# Tuning an Antibody Fv Against an XRE-Family Transcriptional Regulator

The target was a transcriptional regulator of the XRE family from Cyanophceae; the sequence shown may be only one of its domains. The binder was an antibody Fv made of a VH and a VL domain, and residues are numbered sequentially along each chain.

Target sequence: MFLTATRMDMKELREKAGLSAEEAAFKLGVAHSTIRNWESGKTEPSLGVTKISELLRLYQCTFEQLEEAVRETRTKIH

Starting design: VH: QVQLVQSGAEVKKPGASVKVSCKASGYIFEDDRFTWVRQAPGQGLEWMGWIWNFFGLINYAQRLQGRVTMTTDTSTSTAYMELRSLRSDDTAVYYCARITPIPGGGLYYYFDPWGQGTLVTVSS VL: DIQMTQSPSSLSASVGDRVTITCRASQSVSHFLNWYQQKPGKAPKLLISAVSYLHSGVPSRFSGSGSGTDFTLTISSLQPDDFATYYCQQVHGKVYTFGQGTKLEIK

In silico complex, binder last:
């Protein structure tokens, strides 16, 4: 697969999926603050395998794209 | 072998509503987003919105917000688009399509397959 | 919303010609850019996704390039089957938009 790295951060992944932070939190069964902490780089997703699978489906991304987004969020000056 | 088959052509008067159906065959209705695109005579393609069947999520084009409703019926594998308060400039062919990711590509989507289109004519 | 502008709006060309169609986005869409072909009375047909990913069954004379805001579709040697209208489409955000189309006619 020749696909280029997206260079998207965690917030951009959620927004590309068409989700508000509130919708993402609801569908994943996590607190609103958990979504915000992921997107600010304060924490990263630290979930069991089945919950990670749900996150990938909801954000419609690959694990590699999620990992890239975590890294992108941490390296951005925000 | 996924196919999308749409309901037949409709003629409507201004102020009426139209509901177009799009039946999926050849697979189970799961993890798919469906989208609607219209095309006025001699004009280009206009994206109308999408519905994310599995999650029950919807996103409408801003120009159509408040006039369009998209729904699905999982038991019949059918997507619906209803456009209300019709005007003459709503005369168009209305297409449904599946929003499909490149295999293993995640965020890289495209529209395939497409339905055959449904002509909606709005005239007094 | 991200506006997509195609150039030219129409062109005439002969079989065997090299044809280039451009698409410009009002802001960066990264590599989230698709190309479709549409013939009269038919639904659009996917040609290329992710700027340059050629889909199965699409002839190799079609190619795509670009990134960010500027993209091209190239037909290396035009065939009779290629006379159609071509649309670019961005899928960068949650709102998807098409270019206005480029009509390719026989000269």
């Amino acid at each position: 697969m020749f696909l280029t790295a997206t260079r998207m951060d965690m917030k951009e992944l959620r927004e590309k999926a068409g989700l508000s932070a509130e919708e993402a939190a609801f569908k994943l069964g996590v607190a609103h603050s958990t979504i915000r902490n992921w997107e600010s780089g304060k924490t990263e997703p630290s979930l069991g395998v089945t919950k990670i699978s749900e996150l990938l489906r909801l954000y419609q991304c690959t694990f590699e794209q999620l990992e890239e987004a975590v890294r992108e969020t941490r390296t951005k000056i925000h | 072998q996924v196919q999308l088959v749409q309901s037949g052509a409709e003629v409507k008067k201004p102020g009426a509503s139209v509901k177009v159906s799009c039946k999926a065959s050849g697979y189970i209705f799961e993890d798919d987003r469906f989208t609607w695109v219209r095309q006025a005579p001699g004009q280009g393609l206009e994206w109308m919105g999408w519905i994310w069947n599995f999650f029950g999520l919807i996103n409408y084009a801003q120009r159509l917000q408040g006039r369009v409703t998209m729904t699905t019926d999982t038991s019949t594998s059918t997507a619906y688009m209803e456009l209300r308060s019709l005007r003459s400039d709503d005369t168009a062919v209305y297409y449904c399509a599946r929003i499909t990711p490149i295999p293993g590509g995640g965020l890289y989507y495209y529209f395939d397959p497409w339905g055959q289109g449904t002509l909606v004519t709005v005239s007094s | 919303d991200i506006q997509m502008t195609q150039s030219p709006s129409s062109l005439s060309a002969s079989v065997g010609d090299r044809v280039t169609i451009t698409c410009r986005a009002s802001q960066s869409v990264s590599h989230f850019l698709n190309w479709y072909q549409q013939k009269p009375g038919k639904a659009p047909k996917l040609l290329i996704s992710a700027v340059s990913y050629l889909h199965s069954g699409v002839p190799s004379r079609f190619s795509g390039s670009g990134s960010g805001t500027d993209f091209t579709l190239t037909i290396s040697s035009l065939q009779p089957d290629d006379f159609a209208t071509y649309y670019c489409q961005q899928v960068h955000g949650k709102v998807y938009t098409f270019g206005q189309g480029t009509k390719l006619e026989i000269k």

All the structures described here are computer models, and whether a substitution helped or hurt binding was likewise predicted by computation, with no measurement to confirm it.

## The middle of CDR-H3

The first mutant carried G106L in VH. Gly106 sat in CDR-H3, close to the target's Gln60, Cys61, Thr62 and Gln65 but making only slight contact with them. Leucine put a branched, greasy side chain where there had been none.

The mutant was predicted to be very harmful, and the starting sequence remained the best design so far. The model could not settle on a trustworthy placement of the two proteins, so no new contacts can be read. The likely reason is size: with the target so near, there was probably little room for a side chain.

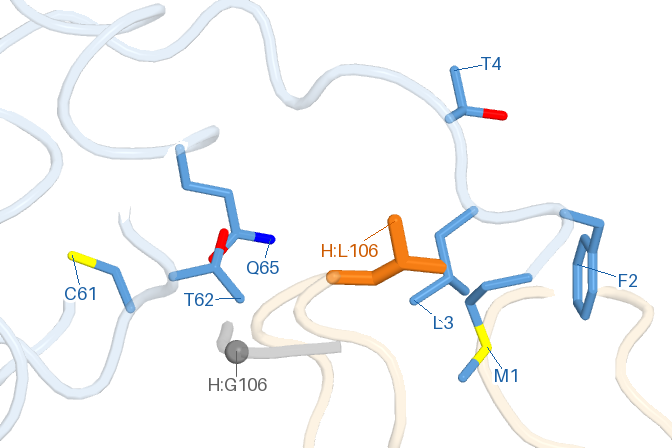
With the old side chain in gray, the new one in orange and the target's residues in blue, VH G106L is laid onto the earlier design's pose near target residues Met1, Phe2, Leu3, Thr4, Cys61, Thr62 and Gln65. Throughout, dashed lines are the polar contacts of just the one model drawn; the text follows the consensus of the predictions, so the two can differ.

## CDR-H1 and CDR-H2 of the heavy chain

The next mutant moved to CDR-H1 with R33A in VH. The side chain of Arg33 hydrogen-bonded to the target's Gln60. Alanine kept only a small methyl group, with neither the charge nor the reach of arginine.

By the model, this mutant was far less likely to bind, and it was not carried forward. Its predicted complex was too uncertain to yield contacts. Alanine cannot make a side-chain hydrogen bond, so the loss of the link to Gln60 probably contributed.

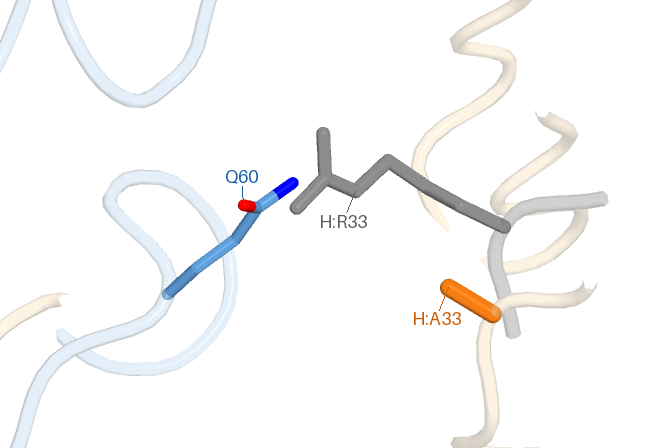
VH R33A, shown near target residue Gln60.

The same position was then changed to proline, R33P, again in the starting design. The arginine being replaced had the same hydrogen bond to Gln60, and proline offered a short, nonpolar ring in its place.

This too was expected to be a much weaker binder, and the best design so far did not change. Once more there was no dependable model of the complex. Like alanine, proline has no polar side-chain group to offer Gln60, which is the simplest inference for the result.

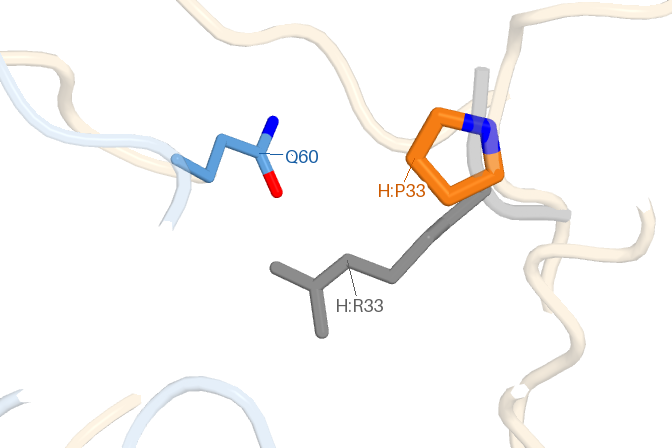
VH R33P, laid onto the earlier design's pose near target residue Gln60.

Attention passed to CDR-H2 with F54Y in VH. Phe54 packed against the target's Arg57. Tyrosine kept the aromatic ring and added a hydroxyl group, a small edit that tested whether this spot had a use for polarity.

The mutant was expected to be a stronger binder, and it became the best design so far. In the model, Tyr54 still packed on Arg57, now packed on Glu54 as well, and hydrogen-bonded to both. Nearby, Trp52 of VH also came to pack on Arg57. The gain probably came from the hydroxyl, which let an aromatic side chain satisfy charged neighbors that phenylalanine could only lie against.

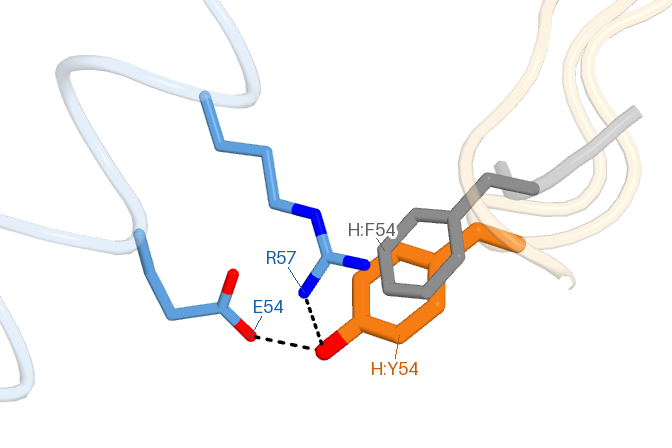
VH F54Y, shown near target residues Glu54 and Arg57.

## The light-chain loops

With F54Y in place, the next mutant added S30R in VL. Ser30 belonged to CDR-L1 and had only a marginal contact with the target's Thr6. Arginine was much longer and brought a positive charge.

This substitution was predicted to be helpful, and the best design so far now carried F54Y in VH and S30R in VL. The new Arg30 formed a salt bridge with the target's Glu12, hydrogen-bonded through its side chain to the backbone of Thr6 and Arg7, and packed on Met8. Elsewhere, the backbone of VL His92 hydrogen-bonded to Lys16, while VH Asp31 lost the salt bridge it had made with Arg57. The likely reason for the net gain is charge: a positive side chain could now reach an acidic residue that serine had left alone.

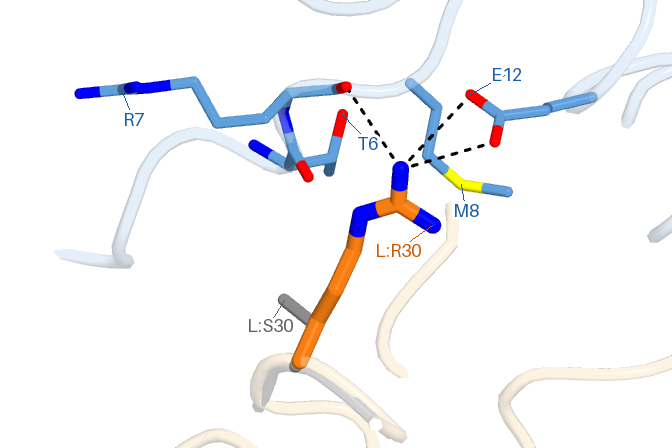
VL S30R, shown near target residues Thr6, Arg7, Met8 and Glu12.

In CDR-L3, the following mutant carried K94R in VL. Lys94 packed on the target's Gly18. Arginine preserved the positive charge and most of the length, so this was a conservative exchange.

The substitution was predicted to be harmless but no improvement, and it was not kept. Arg94 packed on Gly18 just as the lysine had. The backbone hydrogen bond from VL His92 to Lys16 disappeared from the model, with no visible penalty. Similar charge and an unchanged contact plausibly account for the similar result.

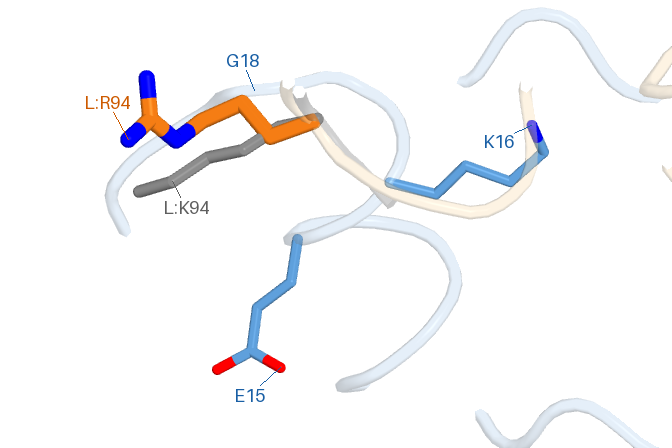
VL K94R, shown near target residues Glu15, Lys16 and Gly18.

## Back to the heavy-chain loops

I102L in VH came next, at a CDR-H3 position where Ile102 packed on the target's Leu3. Isoleucine and leucine contain the same atoms and are equally greasy; they differ only in where the side chain branches.

The mutant was less likely to bind, by the model, and the best design so far stood. Leu102 still packed on Leu3. Away from the substitution, VH Tyr54 no longer packed on Glu54, and the VL His92 backbone bond to Lys16 was gone. The contact at position 102 itself does not explain the result, and whether the distant losses caused it is uncertain.

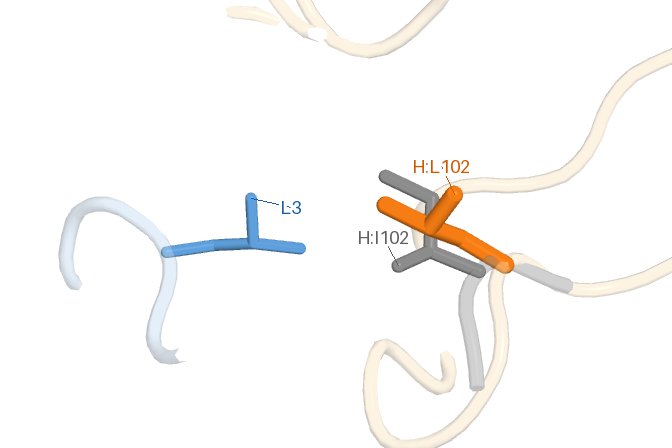
VH I102L, shown near target residue Leu3.

In CDR-H2, G56D replaced a VH glycine that only grazed the target's Lys27. Aspartate introduced a negative charge close to a positive one, which on paper might have formed a salt bridge.

The predicted binding was essentially unchanged, so the substitution was not adopted. In the model Asp56 came no closer to Lys27 in any useful way, and no salt bridge appeared. The His92 backbone bond to Lys16 was again absent. Opposite charges seem to have brought no benefit here because the two side chains did not truly engage.

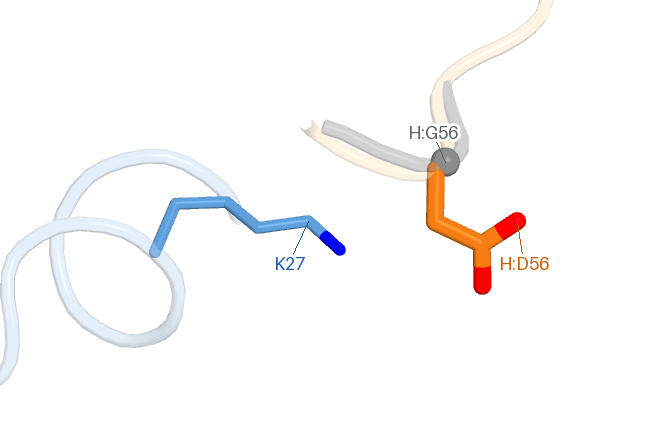
VH G56D, shown near target residue Lys27.

G106L in VH was then tried a second time, now alongside F54Y and S30R. Gly106 still lay beside Gln60, Cys61, Thr62 and Gln65 with little real contact, so the question was whether the changed surroundings would accommodate leucine.

The mutant was again expected to hurt binding badly, and it was set aside. As before, the model gave no reliable arrangement from which to read contacts. The stronger background did not rescue the substitution, which fits the earlier inference that a bulky side chain is poorly accommodated here.

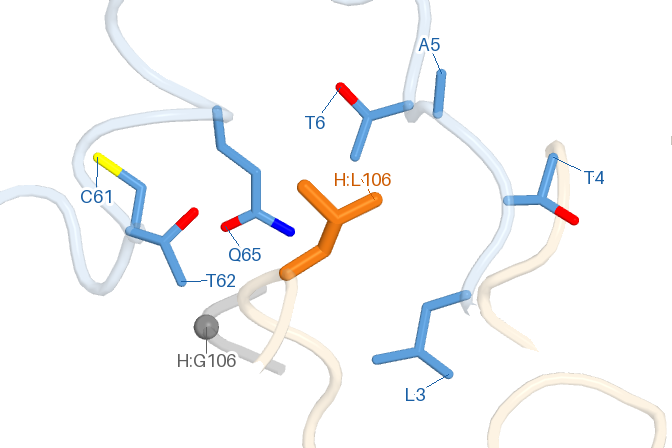
VH G106L in the updated design, laid onto the earlier design's pose near target residues Leu3, Thr4, Ala5, Thr6, Cys61, Thr62 and Gln65.

One residue earlier, G105N changed a VH glycine whose backbone hydrogen-bonded to the target's Gln65. Asparagine added a modest polar side chain able to form hydrogen bonds of its own.

This mutant was expected to be a weaker binder, and the best design so far was retained. Asn105 did gain contacts: its side chain hydrogen-bonded to the backbone of Met1, and it packed on Leu3. The neighbors shifted, however. The backbone of Gly106 took over the bond to Gln65, that of Leu107 bonded to Lys16 instead of Gln65, and VL Ala50 packed on Leu3. Meanwhile Ile102 lost its packing on Leu3, and Tyr109 lost its packing on Lys16. The new contacts probably did not repay this rearrangement.

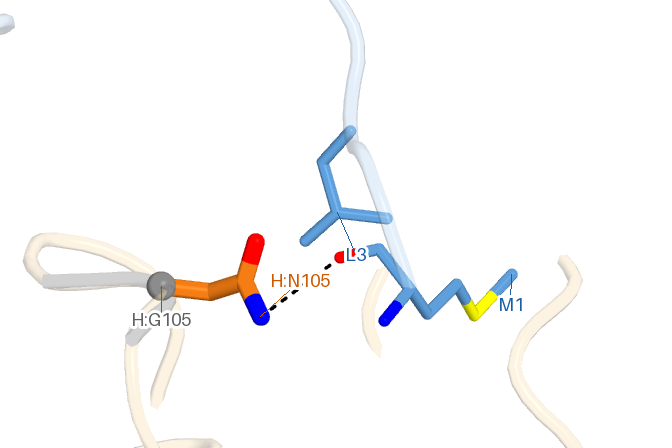
VH G105N, shown near target residues Met1 and Leu3.

Position 33 of VH returned with R33H. By this stage Arg33 both hydrogen-bonded to and packed on the target's Gln60. Histidine can also form hydrogen bonds, but it is shorter and often uncharged.

The substitution was predicted to be very harmful and was not carried forward. No confident complex emerged, so the fate of the Gln60 contact is unknown. Since histidine can still hydrogen-bond, polarity alone does not seem to be enough; the length or steady charge of arginine may matter too.

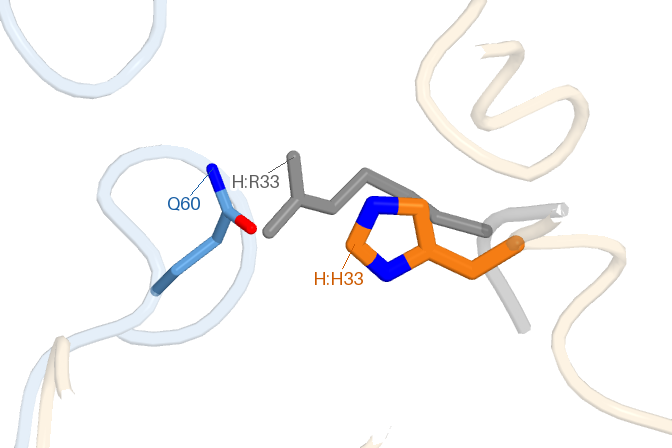
VH R33H, laid onto the earlier design's pose near target residue Gln60.

G106I in VH placed a different branched side chain at the glycine beside Gln60, Cys61, Thr62 and Gln65. It asked whether the trouble with leucine was peculiar to that residue's shape.

By the model, the isoleucine mutant was also much less likely to bind, and the best design so far was unchanged. The predicted complex was again unreliable. Leucine and isoleucine share their bulk, so size remains the simplest explanation.

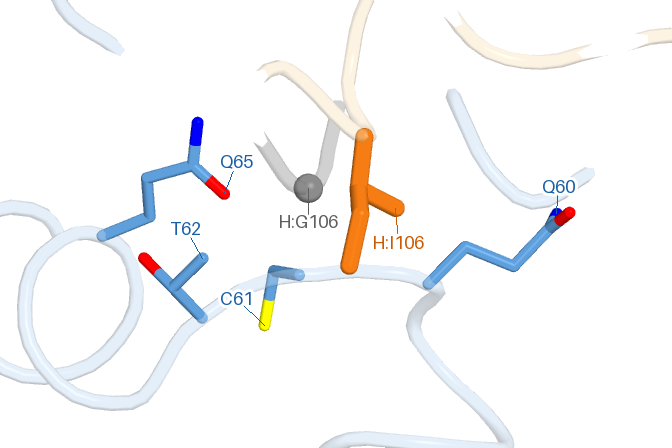
VH G106I, shown near target residues Gln60, Cys61, Thr62 and Gln65.

Further along CDR-H3, Y109N replaced a VH tyrosine that hydrogen-bonded to the target's Lys16 and packed on both Lys16 and Gln60. Asparagine stayed polar but gave up the large aromatic ring.

The mutant was expected to be a far weaker binder, and it was dropped. The model found no placement that could be trusted. Because asparagine can still hydrogen-bond, the loss of the ring's broad packing surface is the likelier cause.

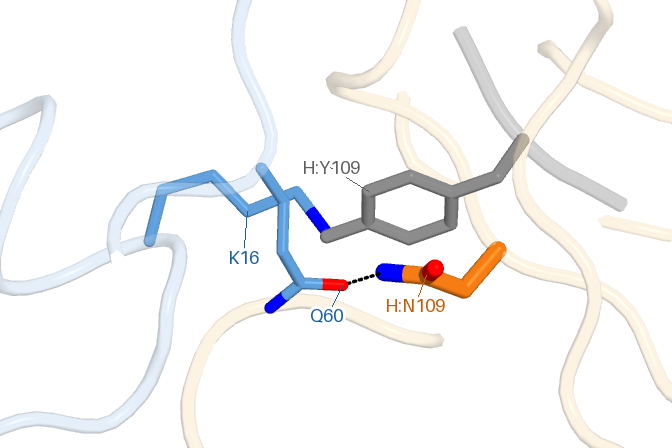
VH Y109N, shown near target residues Lys16 and Gln60.

## Aromatic, backbone and polar contacts around Lys16 and Gln65

In CDR-L1, F32H replaced a VL phenylalanine that packed on the target's Thr6, Met8 and Lys16. Histidine is also aromatic, but its ring is smaller and polar.

This substitution was predicted to be severely harmful, leaving the best design so far as it was. No clear binding arrangement came out of the model. The ring alone was evidently not sufficient in the prediction; phenylalanine's larger, greasier surface was probably what suited Met8 and its neighbors.

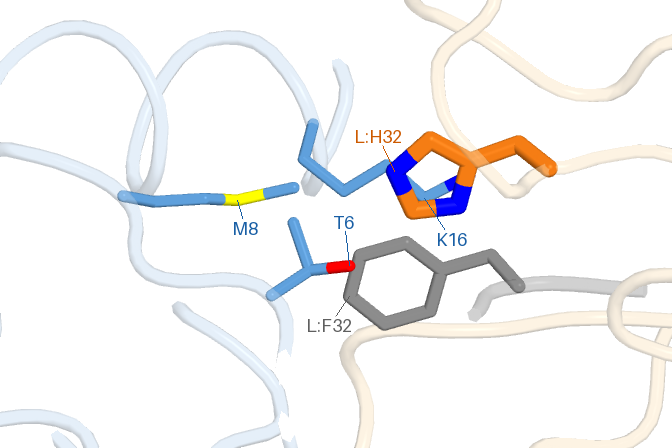
VL F32H, shown near target residues Thr6, Met8 and Lys16.

G105P in VH revisited the glycine whose backbone hydrogen-bonded to Gln65. Proline replaced the most flexible residue with one of the most rigid.

The mutant was expected to be much weaker and was not adopted. The model could not place it with confidence. Asparagine at this position had been less damaging, so added size is unlikely to be the whole story; proline's stiffness may have kept the loop from taking the shape it needed.

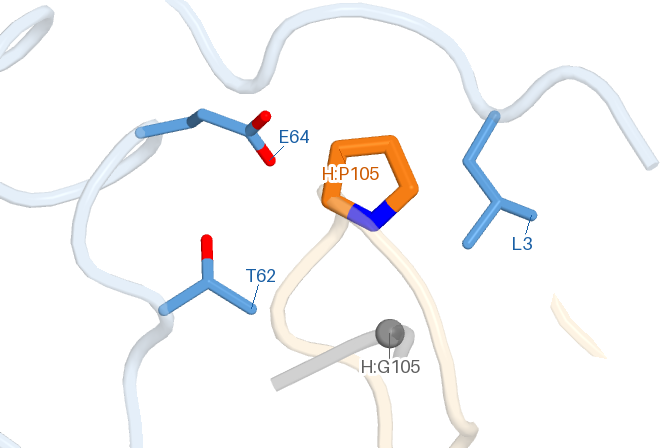
VH G105P, laid onto the earlier design's pose near target residues Leu3, Thr62 and Glu64.

In CDR-L3, H92Q changed a VL histidine whose backbone, rather than its side chain, hydrogen-bonded to Lys16. Glutamine was another polar residue, of roughly similar size.

Binding was predicted to be about the same, so the substitution was not carried forward. Gln92 lay near Met8 and Lys16 with only slight contact, and the backbone bond was no longer present. Since the histidine side chain had made no notable contact of its own, exchanging it probably cost little.

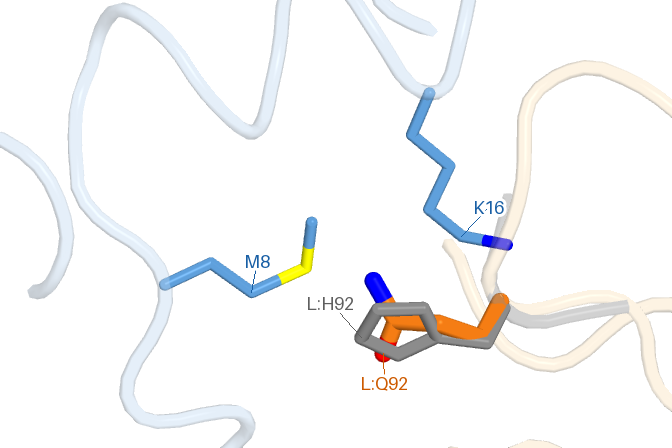
VL H92Q, shown near target residues Met8 and Lys16.

## The final design

The overall best was the starting design with F54Y in VH and S30R in VL. It was predicted to be a far stronger binder than the start, and the model of its complex was confident.

Final design: VH: QVQLVQSGAEVKKPGASVKVSCKASGYIFEDDRFTWVRQAPGQGLEWMGWIWNYFGLINYAQRLQGRVTMTTDTSTSTAYMELRSLRSDDTAVYYCARITPIPGGGLYYYFDPWGQGTLVTVSS VL: DIQMTQSPSSLSASVGDRVTITCRASQSVRHFLNWYQQKPGKAPKLLISAVSYLHSGVPSRFSGSGSGTDFTLTISSLQPDDFATYYCQQVHGKVYTFGQGTKLEIK

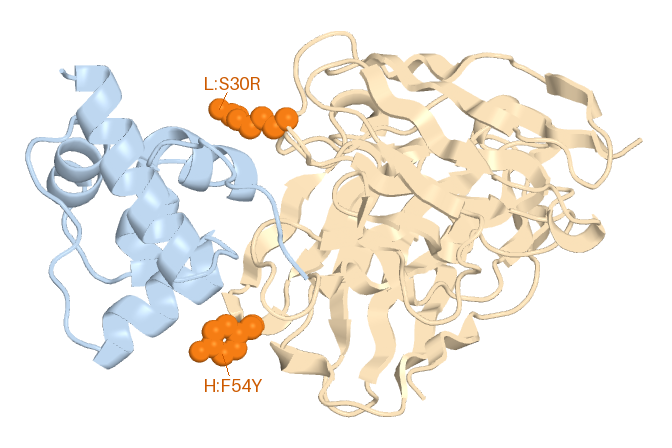
The whole final complex, with the target in pale blue, the binder in pale orange, and the side chains that differ from the start, VH Tyr54 and VL Arg30, as orange spheres.

## What this target wants from a binder

The predictions favor matching the target's charged residues with side chains that can reach them. At VH 54, an aromatic ring with a hydroxyl suited Glu54 and Arg57 better than a plain ring. At VL 30, a long, positive side chain suited Glu12 and the nearby backbone of Thr6 and Arg7. At VH 33, arginine beside Gln60 was worth keeping: alanine, proline and histidine were all predicted to be very harmful.

They also favor broad aromatic surfaces around Lys16. Tyrosine at VH 109 and phenylalanine at VL 32 were both strongly preferred to the smaller, more polar residues tried there, though only one alternative was tested at each.

In CDR-H3, the predictions favor glycine at VH 105 and 106. Bulky, greasy side chains at 106 should be avoided, as should proline at 105; asparagine at 105 was less damaging but still unfavorable. Isoleucine was preferred to leucine at VH 102, for reasons the contacts do not make clear.

Other positions were forgiving. Lysine or arginine at VL 94, glycine or aspartate at VH 56, and histidine or glutamine at VL 92 were predicted to perform alike. The backbone bond from VL 92 to Lys16 vanished in each of those mutants without an evident cost, so it appears dispensable. Nearness to a charge was no guarantee of a gain either, as aspartate near Lys27 showed.

Finally, VH Phe55, Leu107 and Tyr108 made extensive modelled contacts but were never varied. Their importance is a reasonable expectation from the structure, not something these comparisons tested.